A protein surface that mixes charged side chains with small hydrophobic patches poses an awkward problem. A binder has to cover the greasy spots while replacing the water it strips from the polar groups beside them. The site here, on the sulfurtransferase complex subunit TusB from Methanobacterium, is such a surface, and the binder is an antibody Fv.

Target sequence: MNIAFLVTKTPQEVSFKNFVQILKLYSDEHQIHLYLIGNGVYASVPGHDYTSLIAQDGTNLRISAFSGDLKARSISSSRMISSVEIFDNYDELVVDLMEKTDQVFSF

Starting design: VH: EVQLVESGGGLVQPDGSLRLSCAVSGYTFSSYDRMNWIRQTPGKGLEWVASVNSSGYAQYNPSVKGRITISRDGSKNTFYLQMNSLRAEDTAVYYCAKRKSRFSDPRLDVWGQGTLVTVSS VL: DIQLTQSPSSLSASVGDRVTITCRASKSLSSKKYNYLNWYQQKPGRAPKLLIYAASTLQSGVPSRFSGSGSGTHFTLTISSLQPEDFATYYCQQSWGLPFTFGQGTKVEIK

Here is the predicted structure of the unmutated complex.
């Protein structure tokens, strides 16, 4: 299956820990696209407890951060974990969810 | 009329550095636009290298990550490709091209005429 | 990376001929609504020019003798009546995901 995870919370929040637990249940058998939006874009910056999870270049895990939310928080590309891709508008997210995704989890 | 003009190509030694420029006229980039660099060689054909949006957020082909940096100078309406640790396989014609990514159909709708980079042995 | 293989690698044709070029992808480029494949024309010494996007949508200013079709992993570019200015190399390009990749090209030559 193709599964999307929408993450709006920082790595320090309880909701993020819950997201990681659910991600681990699905990551071995499915294609996963992790969308970092809102405060979730802070997961793209190294130094939190889940940095190695985000930094891993898994064949079934794709990670994207919204450039508008990065800009709003002054997170430059040089501060980001290199495995995190960037998308520029919510149209891209909407299309992926509506056309390419079988199941969505939101945190 | 949208025009893209590349410059900065030339002869460079192995392990050298070079900065390419792409000057834009007749268009203002939105959040749906990216400037891209595409390179072309007889052996490898067309290869997407990198892109950058209007706010400076870049995407890279993994084949060039770590050696190449794309950036923008909004005050000059100019985009840059900084290439370091150059190798013979980086010899190519380098094009800048505008990517329109509105909705789900990204495409390279306007291209410059290219600038040649030659990495001599 | 998504591999694109074009057929044929080259062809010779006369003015007025119908020309068909195929592009095969290593994975599906189709969603529920869109086909993530573009076609470009390149003349010698010049940059590529966008002809068709979303597999079948003609770019503004492109003559109607060009058409695109296909879905999934199989796509075609058709020139219904070849003109002298159409002798060029044609490339398919996938826009499904990064890195964007191109086919190896199909050269259309004068017979």
């Amino acid at each position: 299956m193709n599964i999307a995870f929408l993450v709006t919370k920082t790595p320090q929040e309880v909701s993020f820990k819950n997201f990681v637990q659910i991600l681990k249940l699905y990551s071995d058998e499915h294609q996963i696209h992790l969308y970092l939006i809102g405060n979730g874009v802070y997961a793209s910056v190294p130094g939190h407890d889940y940095t190695s999870l985000i930094a891993q270049d898994g064949t079934n895990l794709r990670i994207s951060a919204f450039s508008g939310d990065l800009k709003a928080r002054s997170i430059s590309s040089s501060r980001m974990i290199s495995s995190v891709e960037i998308f520029d508008n919510y149209d891209e997210l909407v299309v992926d969810l509506m056309e390419k995704t079988d199941q969505v989890f939101s945190f | 009329e949208v025009q893209l003009v590349e410059s900065g190509g030339g002869l460079v030694q192995p392990d050298g550095s070079l900065r390419l420029s792409c000057a834009v006229s007749g268009y203002t980039f939105s959040s749906y636009d990216r400037m891209n660099w595409i390179r072309q060689t007889p052996g490898k054909g067309l290869e997407w290298v990198a892109s950058v949006n209007s706010s400076g957020y870049a995407q890279y082909n993994p084949s060039v990550k770590g050696r190449i940096t794309i950036s923008r100078d909004g005050s000059k309406n100019t985009f840059y490709l900084q290439m370091n640790s150059l190798r013979a396989e980086d010899t190519a014609v380098y094009y800048c091209a505008k990517r329109k990514s509105r909705f789900s159909d990204p495409r390279l709708d306007v291209w410059g005429q290219g600038t040649l980079v030659t990495v001599s042995s | 990376d998504i591999q694109l293989t074009q057929s044929p690698s080259s062809l010779s044709a006369s003015v007025g001929d119908r020309v068909t070029i195929t592009c095969r992808a290593s994975k599906s480029l189709s969603s529920k609504k869109y086909n993530y494949l573009n076609w470009y024309q390149q003349k010698p010494g010049r940059a590529p020019k966008l002809l068709i996007y979303a597999a079948s949508t003609l770019q503004s200013g492109v003559p109607s003798r060009f058409s695109g079709s296909g879905s999934g992993t199989h796509f075609t570019l058709t020139i219904s009546s070849l003109q002298p200015e159409d002798f060029a190399t044609y490339y398919c390009q996938q826009s499904w995901g990064l890195p964007f990749t191109f086919g190896q090209g199909t050269k259309v030559e004068i017979k």

Every structure and binding outcome below comes from prediction, and none has been measured. Binder residues are marked HC (heavy chain) or LC (light chain), and unmarked residues belong to TusB. Numbering runs sequentially along each chain, not by an antibody scheme. Each trial alters the best design so far, the incumbent, and its changes are dropped unless the variant takes over.

## Trial 1: HC Y57K

HC Y57K is predicted to impair binding severely. The tyrosine, in CDR-H2, rests against S67, L70, K71 and I86 and hydrogen-bonds to the backbone of L70, K71 and I75. The variant cannot be placed reliably, perhaps because lysine brings charge to a partly hydrophobic patch.

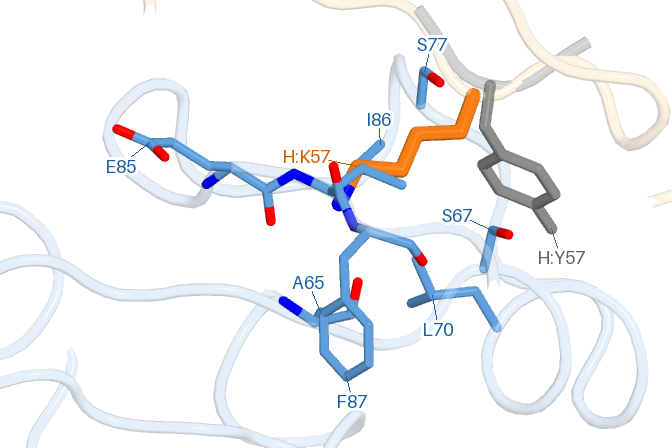
HC Y57K overlaid on the earlier pose near S67, L70 and I86, with the old side chain gray, the new one orange and target residues blue. These views use one predicted model apiece and draw its polar contacts as dashes; only those that persist from model to model count as bonds in the text.

## Trial 2: HC G56S and LC Y36L

With HC G56S and LC Y36L, the Fv is predicted to bind more weakly. The glycine grazes S77, and the tyrosine lies against K100. No dependable complex emerges, and either lost backbone freedom or the missing ring could be responsible.

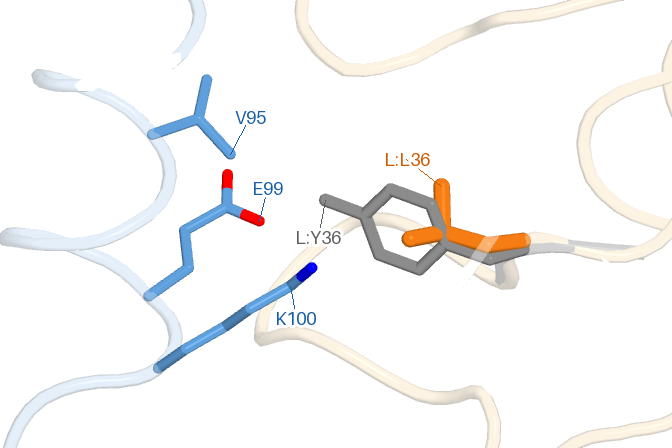
LC Y36L overlaid on the earlier pose, with V95, E99 and K100.

## Trial 3: LC S31P

The predicted effect of LC S31P is strongly negative. This CDR-L1 serine only brushes E99 and K100, yet replacing it leaves the binding mode uncertain. Proline restricts the backbone and removes its NH, which may distort the loop.

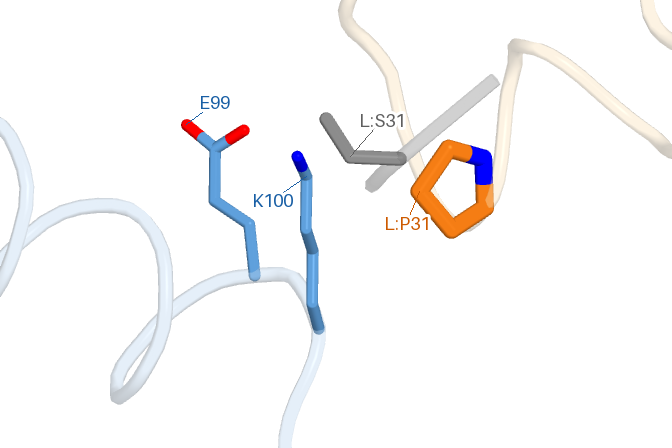
LC S31P overlaid on the earlier pose, beside E99 and K100.

## Trial 4: HC Y57Q and HC S104D

Together, HC Y57Q and HC S104D are predicted to impair binding greatly. Glutamine gives up the ring that covers L70 and I86, while the serine has no consistent partner to lose. Aspartate may also be unwelcome near an acidic surface, but with paired changes and no trustworthy structure, the cause stays open.

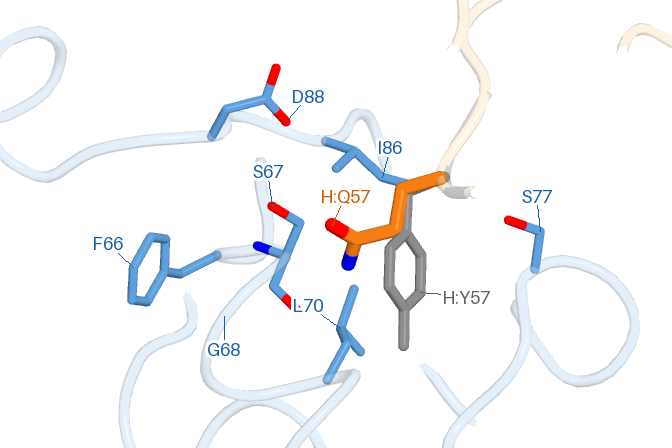
HC Y57Q overlaid on the earlier pose, near S67, L70 and I86.

## Trial 5: LC S31T

LC S31T is predicted to weaken binding. Threonine keeps a hydroxyl but adds a methyl branch where serine skims E99 and K100. The variant finds no convincing placement, which hints that even modest bulk is unwelcome here.

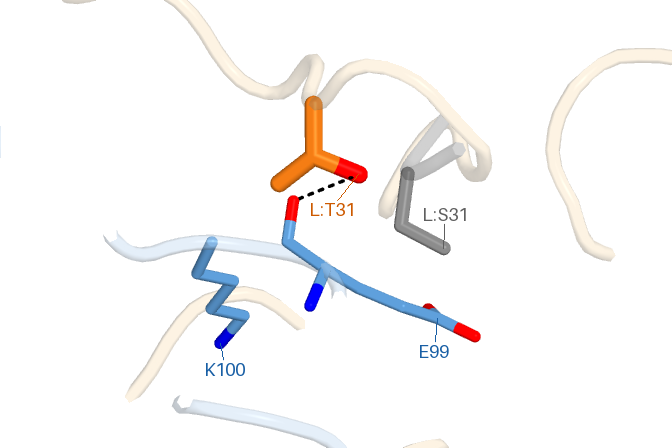
LC S31T beside E99 and K100.

## Trial 6: HC R34K and HC Y57L

HC R34K with HC Y57L is predicted to improve binding, and the variant becomes the incumbent. At HC 34, arginine's salt bridge to D88 gives way to a hydrogen bond from lysine to the I86 backbone. Leucine retains contact with S67, L70 and I86, shedding tyrosine's K71 contact and its bonds to the target backbone. A compact hydrophobe may be enough for this patch, though neither change can be credited alone.

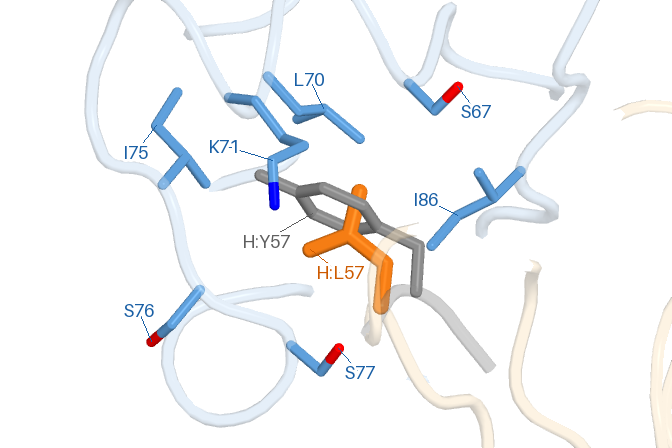
HC Y57L among S67, L70, K71 and I86.

## Trial 7: LC S31T

On the new incumbent, LC S31T has a strongly negative predicted effect. The serine now hydrogen-bonds to N2 and the K100 backbone, and threonine again leaves the complex unresolved. The penalty may be larger because a more closely engaged serine has less room for a branch.

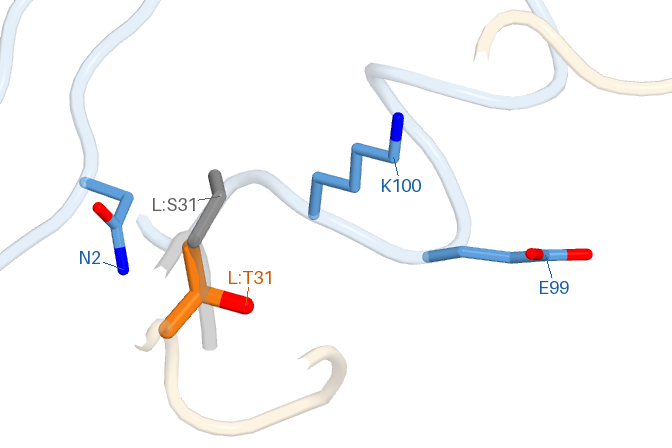
LC S31T with N2, E99 and K100.

## Trial 8: HC L57W and LC K32G

The variant carrying HC L57W and LC K32G is predicted to bind far more weakly. Glycine removes a side chain that lies along N2, K100, T101 and D102 and pairs with the charge of D102. Tryptophan may also crowd leucine's patch, but there is no reliable structure to show it.

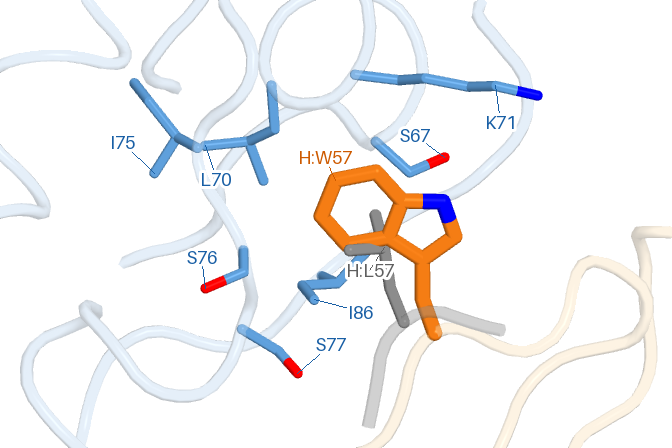
HC L57W near S67, L70, K71 and I86.

## Trial 9: HC L57F and LC S30T

Combining HC L57F with LC S30T is predicted to impair binding. Phenylalanine keeps leucine's partners and also reaches K71 and S76. LC 30, formerly just brushing N2 and Q31, makes a backbone hydrogen bond to Q31, while LC K32 slips off T101. Broader contact evidently need not mean a better fit.

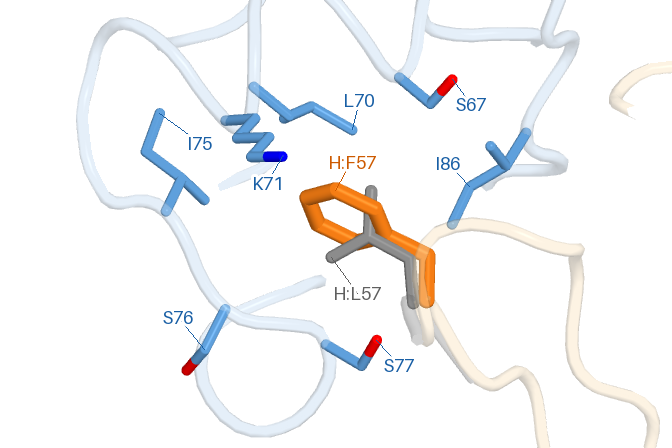
HC L57F with S67, L70, K71, S76 and I86.

## Trial 10: LC S31N

For LC S31N, the predicted effect is negative. Asparagine leans on N2 without serine's hydrogen bonds to N2 and the K100 backbone. Elsewhere, HC R99 gains a salt bridge to E85, and the CDR-L1 backbone bonds to Q31 and N2. These gains apparently do not offset the losses, which include HC F103 against V95, LC K32 against T101 and LC Y36 against K100.

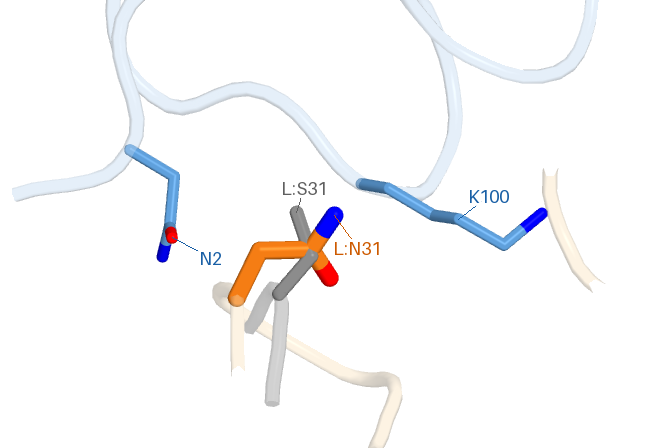
LC S31N beside N2 and K100.

## Trial 11: LC K32D

LC K32D is predicted to impair binding sharply. A long, positive side chain that forms a salt bridge with D102 becomes a short, negative one. No credible complex results, and repulsion from D102 together with lost packing is a likely reason.

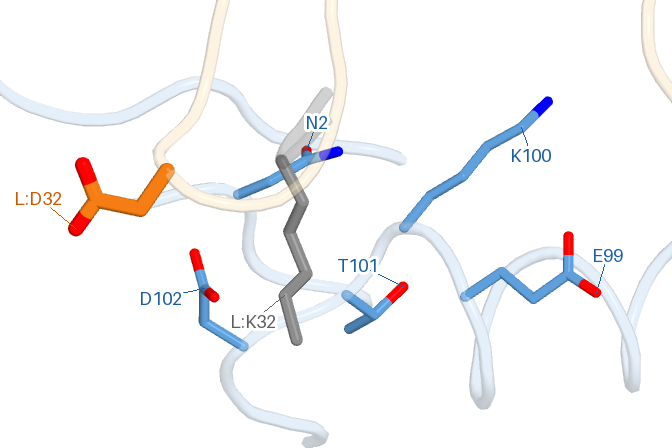
LC K32D near N2, K100, T101 and D102.

## Trial 12: HC Y32Q

The HC Y32Q variant is predicted to bind more weakly. Tyrosine sits against N89 and hydrogen-bonds to D91, whereas glutamine scarcely reaches N89. The neighboring HC S31 also loses its hydrogen bonding to N89, suggesting that the ring helps seat CDR-H1.

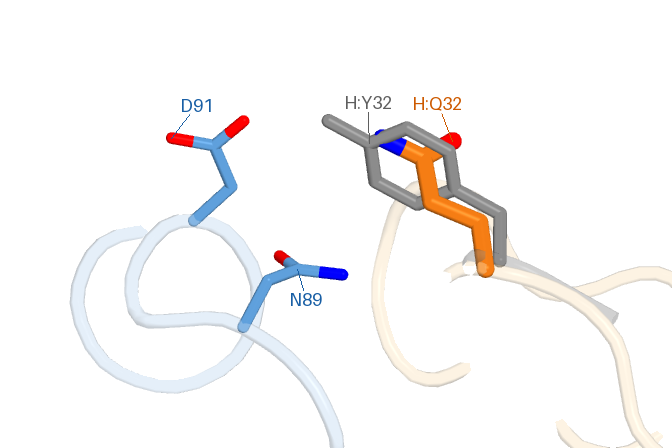
HC Y32Q with N89 and D91.

## Trial 13: LC F100W

LC F100W is predicted to improve binding greatly, giving a new incumbent. Neither ring at this CDR-L3 position makes lasting contact with TusB. Instead, HC Y32 settles against D91, HC S101 hydrogen-bonds to E92 and HC R102 forms a salt bridge with D91, while HC S31 loses its side-chain bond to N89. The larger ring may act from within the Fv, positioning the heavy-chain loops against these acidic residues.

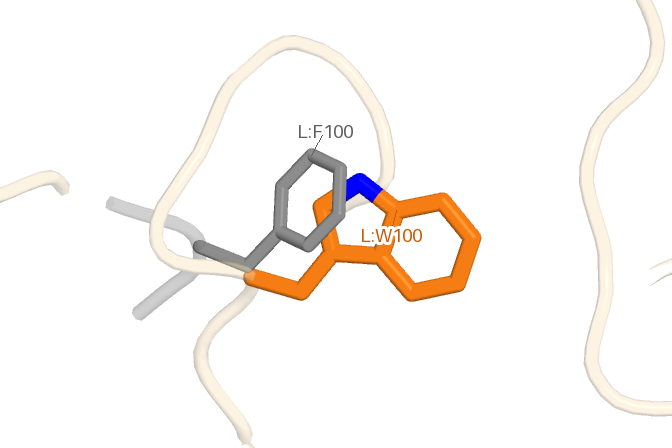
LC F100W, with no target residue near enough to draw.

## Trial 14: HC S31N and HC A58V

HC S31N plus HC A58V has a strongly negative predicted effect. The backbone hydrogen bond from HC 31 to N89 disappears, leaving glancing contact with D88 and N89. Valine preserves alanine's backbone bond to S77. The visible loss is at HC 31, although valine's bulk could contribute too.

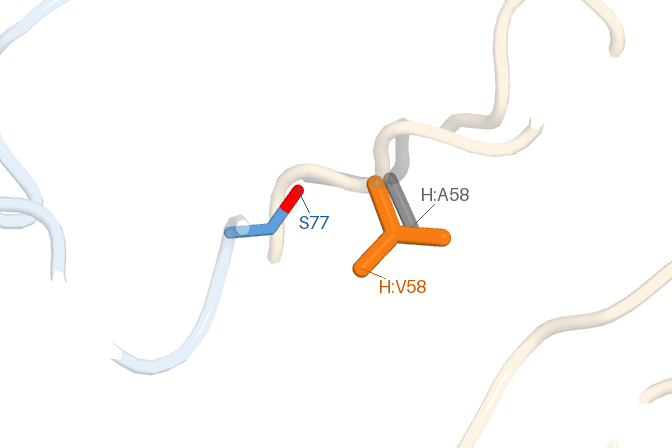
HC A58V beside S77.

## Trial 15: HC F103A

HC F103A is predicted to impair binding. The phenylalanine covers V95, while alanine merely grazes E92. HC S101 also loses its bond to E92, and HC S104 lets go of E92 and D96, so the ring plausibly anchors its polar neighbors in CDR-H3.

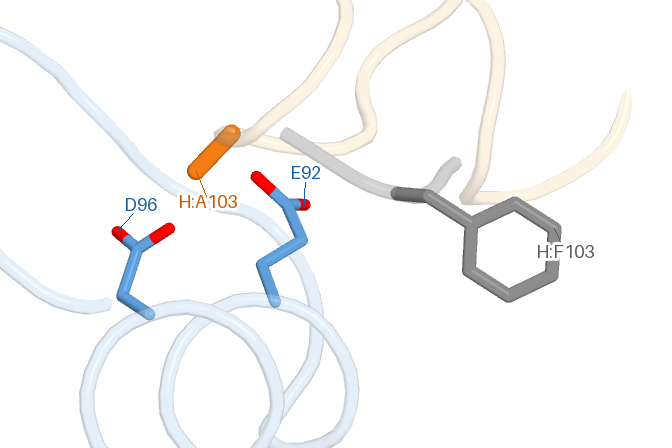
HC F103A near E92 and D96, with the old binder overlaid on the new pose.

## Trial 16: HC D33N and HC N53Q

With HC D33N and HC N53Q, the design is predicted to bind much more weakly. HC 33 loses its faint contact with D88. Glutamine at HC 53 touches I86 and D88 but lacks asparagine's hydrogen bond to D88, perhaps because it is too long. CDR-H3 also loses contacts with D91 and E92, and either change could be behind that.

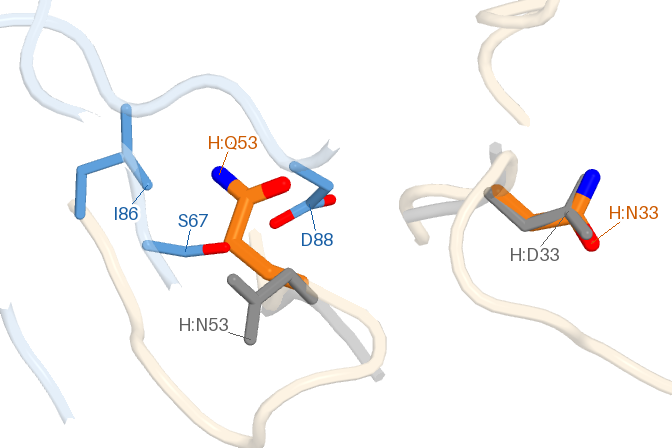
HC N53Q and HC D33N with S67, I86 and D88.

## Trial 17: HC S31M

The predicted effect of HC S31M is negative. Like asparagine before it, methionine forfeits the backbone bond to N89 and only skims D88 and N89. HC R102 gains packing against D91 as HC Y32 loses it. A larger side chain probably nudges CDR-H1 out of position.

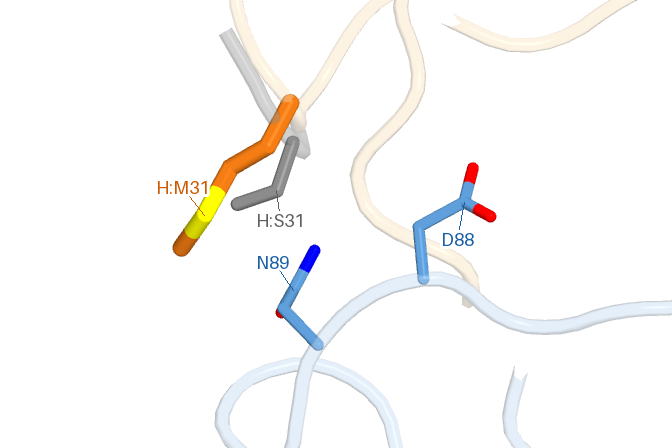
HC S31M beside D88 and N89.

## Trial 18: LC K32L

LC K32L is predicted to impair binding severely. Leucine still lies against K100 and T101, adds the target's H33 and D96, and bonds to N2 through its backbone, but the D102 salt bridge is gone. HC S31 and HC R99 gain polar contacts, while HC L57 leaves L70 and CDR-H3 loses contacts with D91 and E92. Hydrophobic packing seems unable to replace lysine's charge.

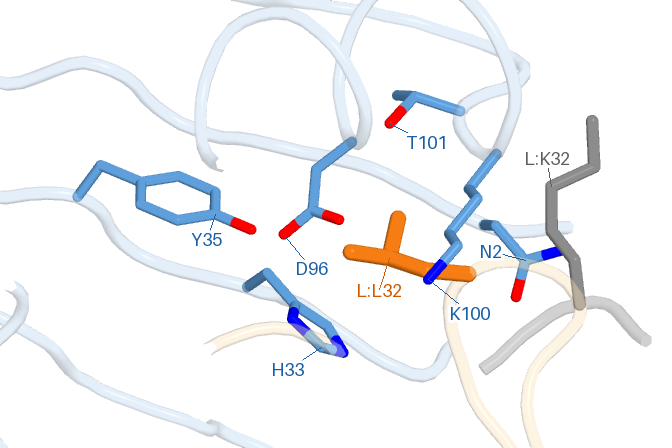
LC K32L near the target's N2, H33, D96, K100 and T101, with the old binder overlaid on the new pose.

## The final design

The best design is the incumbent from trial 13, carrying HC R34K, HC Y57L and LC F100W. It is predicted to bind far more tightly than the starting Fv, with moderate confidence in the modelled interface.

Final design: VH: EVQLVESGGGLVQPDGSLRLSCAVSGYTFSSYDKMNWIRQTPGKGLEWVASVNSSGLAQYNPSVKGRITISRDGSKNTFYLQMNSLRAEDTAVYYCAKRKSRFSDPRLDVWGQGTLVTVSS VL: DIQLTQSPSSLSASVGDRVTITCRASKSLSSKKYNYLNWYQQKPGRAPKLLIYAASTLQSGVPSRFSGSGSGTHFTLTISSLQPEDFATYYCQQSWGLPWTFGQGTKVEIK

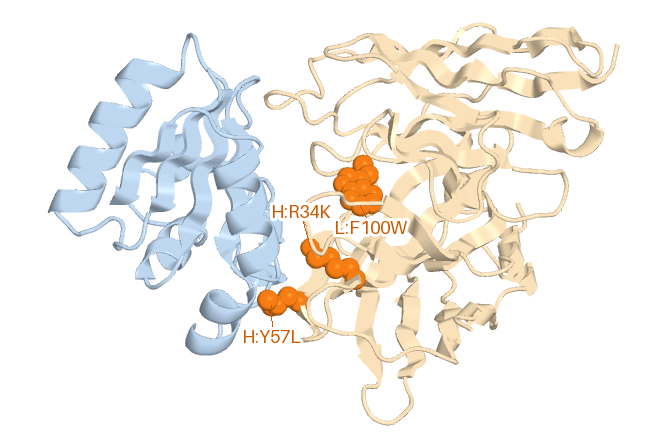
The whole final complex, with TusB pale blue, the binder pale orange and side chains that differ from the start as orange spheres.

## What TusB wants from a binder

The predictions favor well-placed partners for the target's acids: positive side chains at LC 32 for D102 and HC 102 for D91, asparagine at HC 53 for D88, and serines at HC 101 and HC 104 for E92 and D96. Tyrosine at HC 32 supplies both a ring against N89 and a hydrogen bond to D91.

For the hydrophobic patches, they favor phenylalanine at HC 103 over V95 and leucine at HC 57 over L70 and I86, the latter tested alongside lysine at HC 34. Tryptophan at LC 100 appears to support the interface indirectly.

The predictions argue against putting lysine at HC 57, removing or reversing the charge at LC 32, and stripping the rings from HC 32 or HC 103. At HC 31 and LC 31 they favor keeping a small serine, since every variant with a larger residue at either position is predicted to bind more weakly.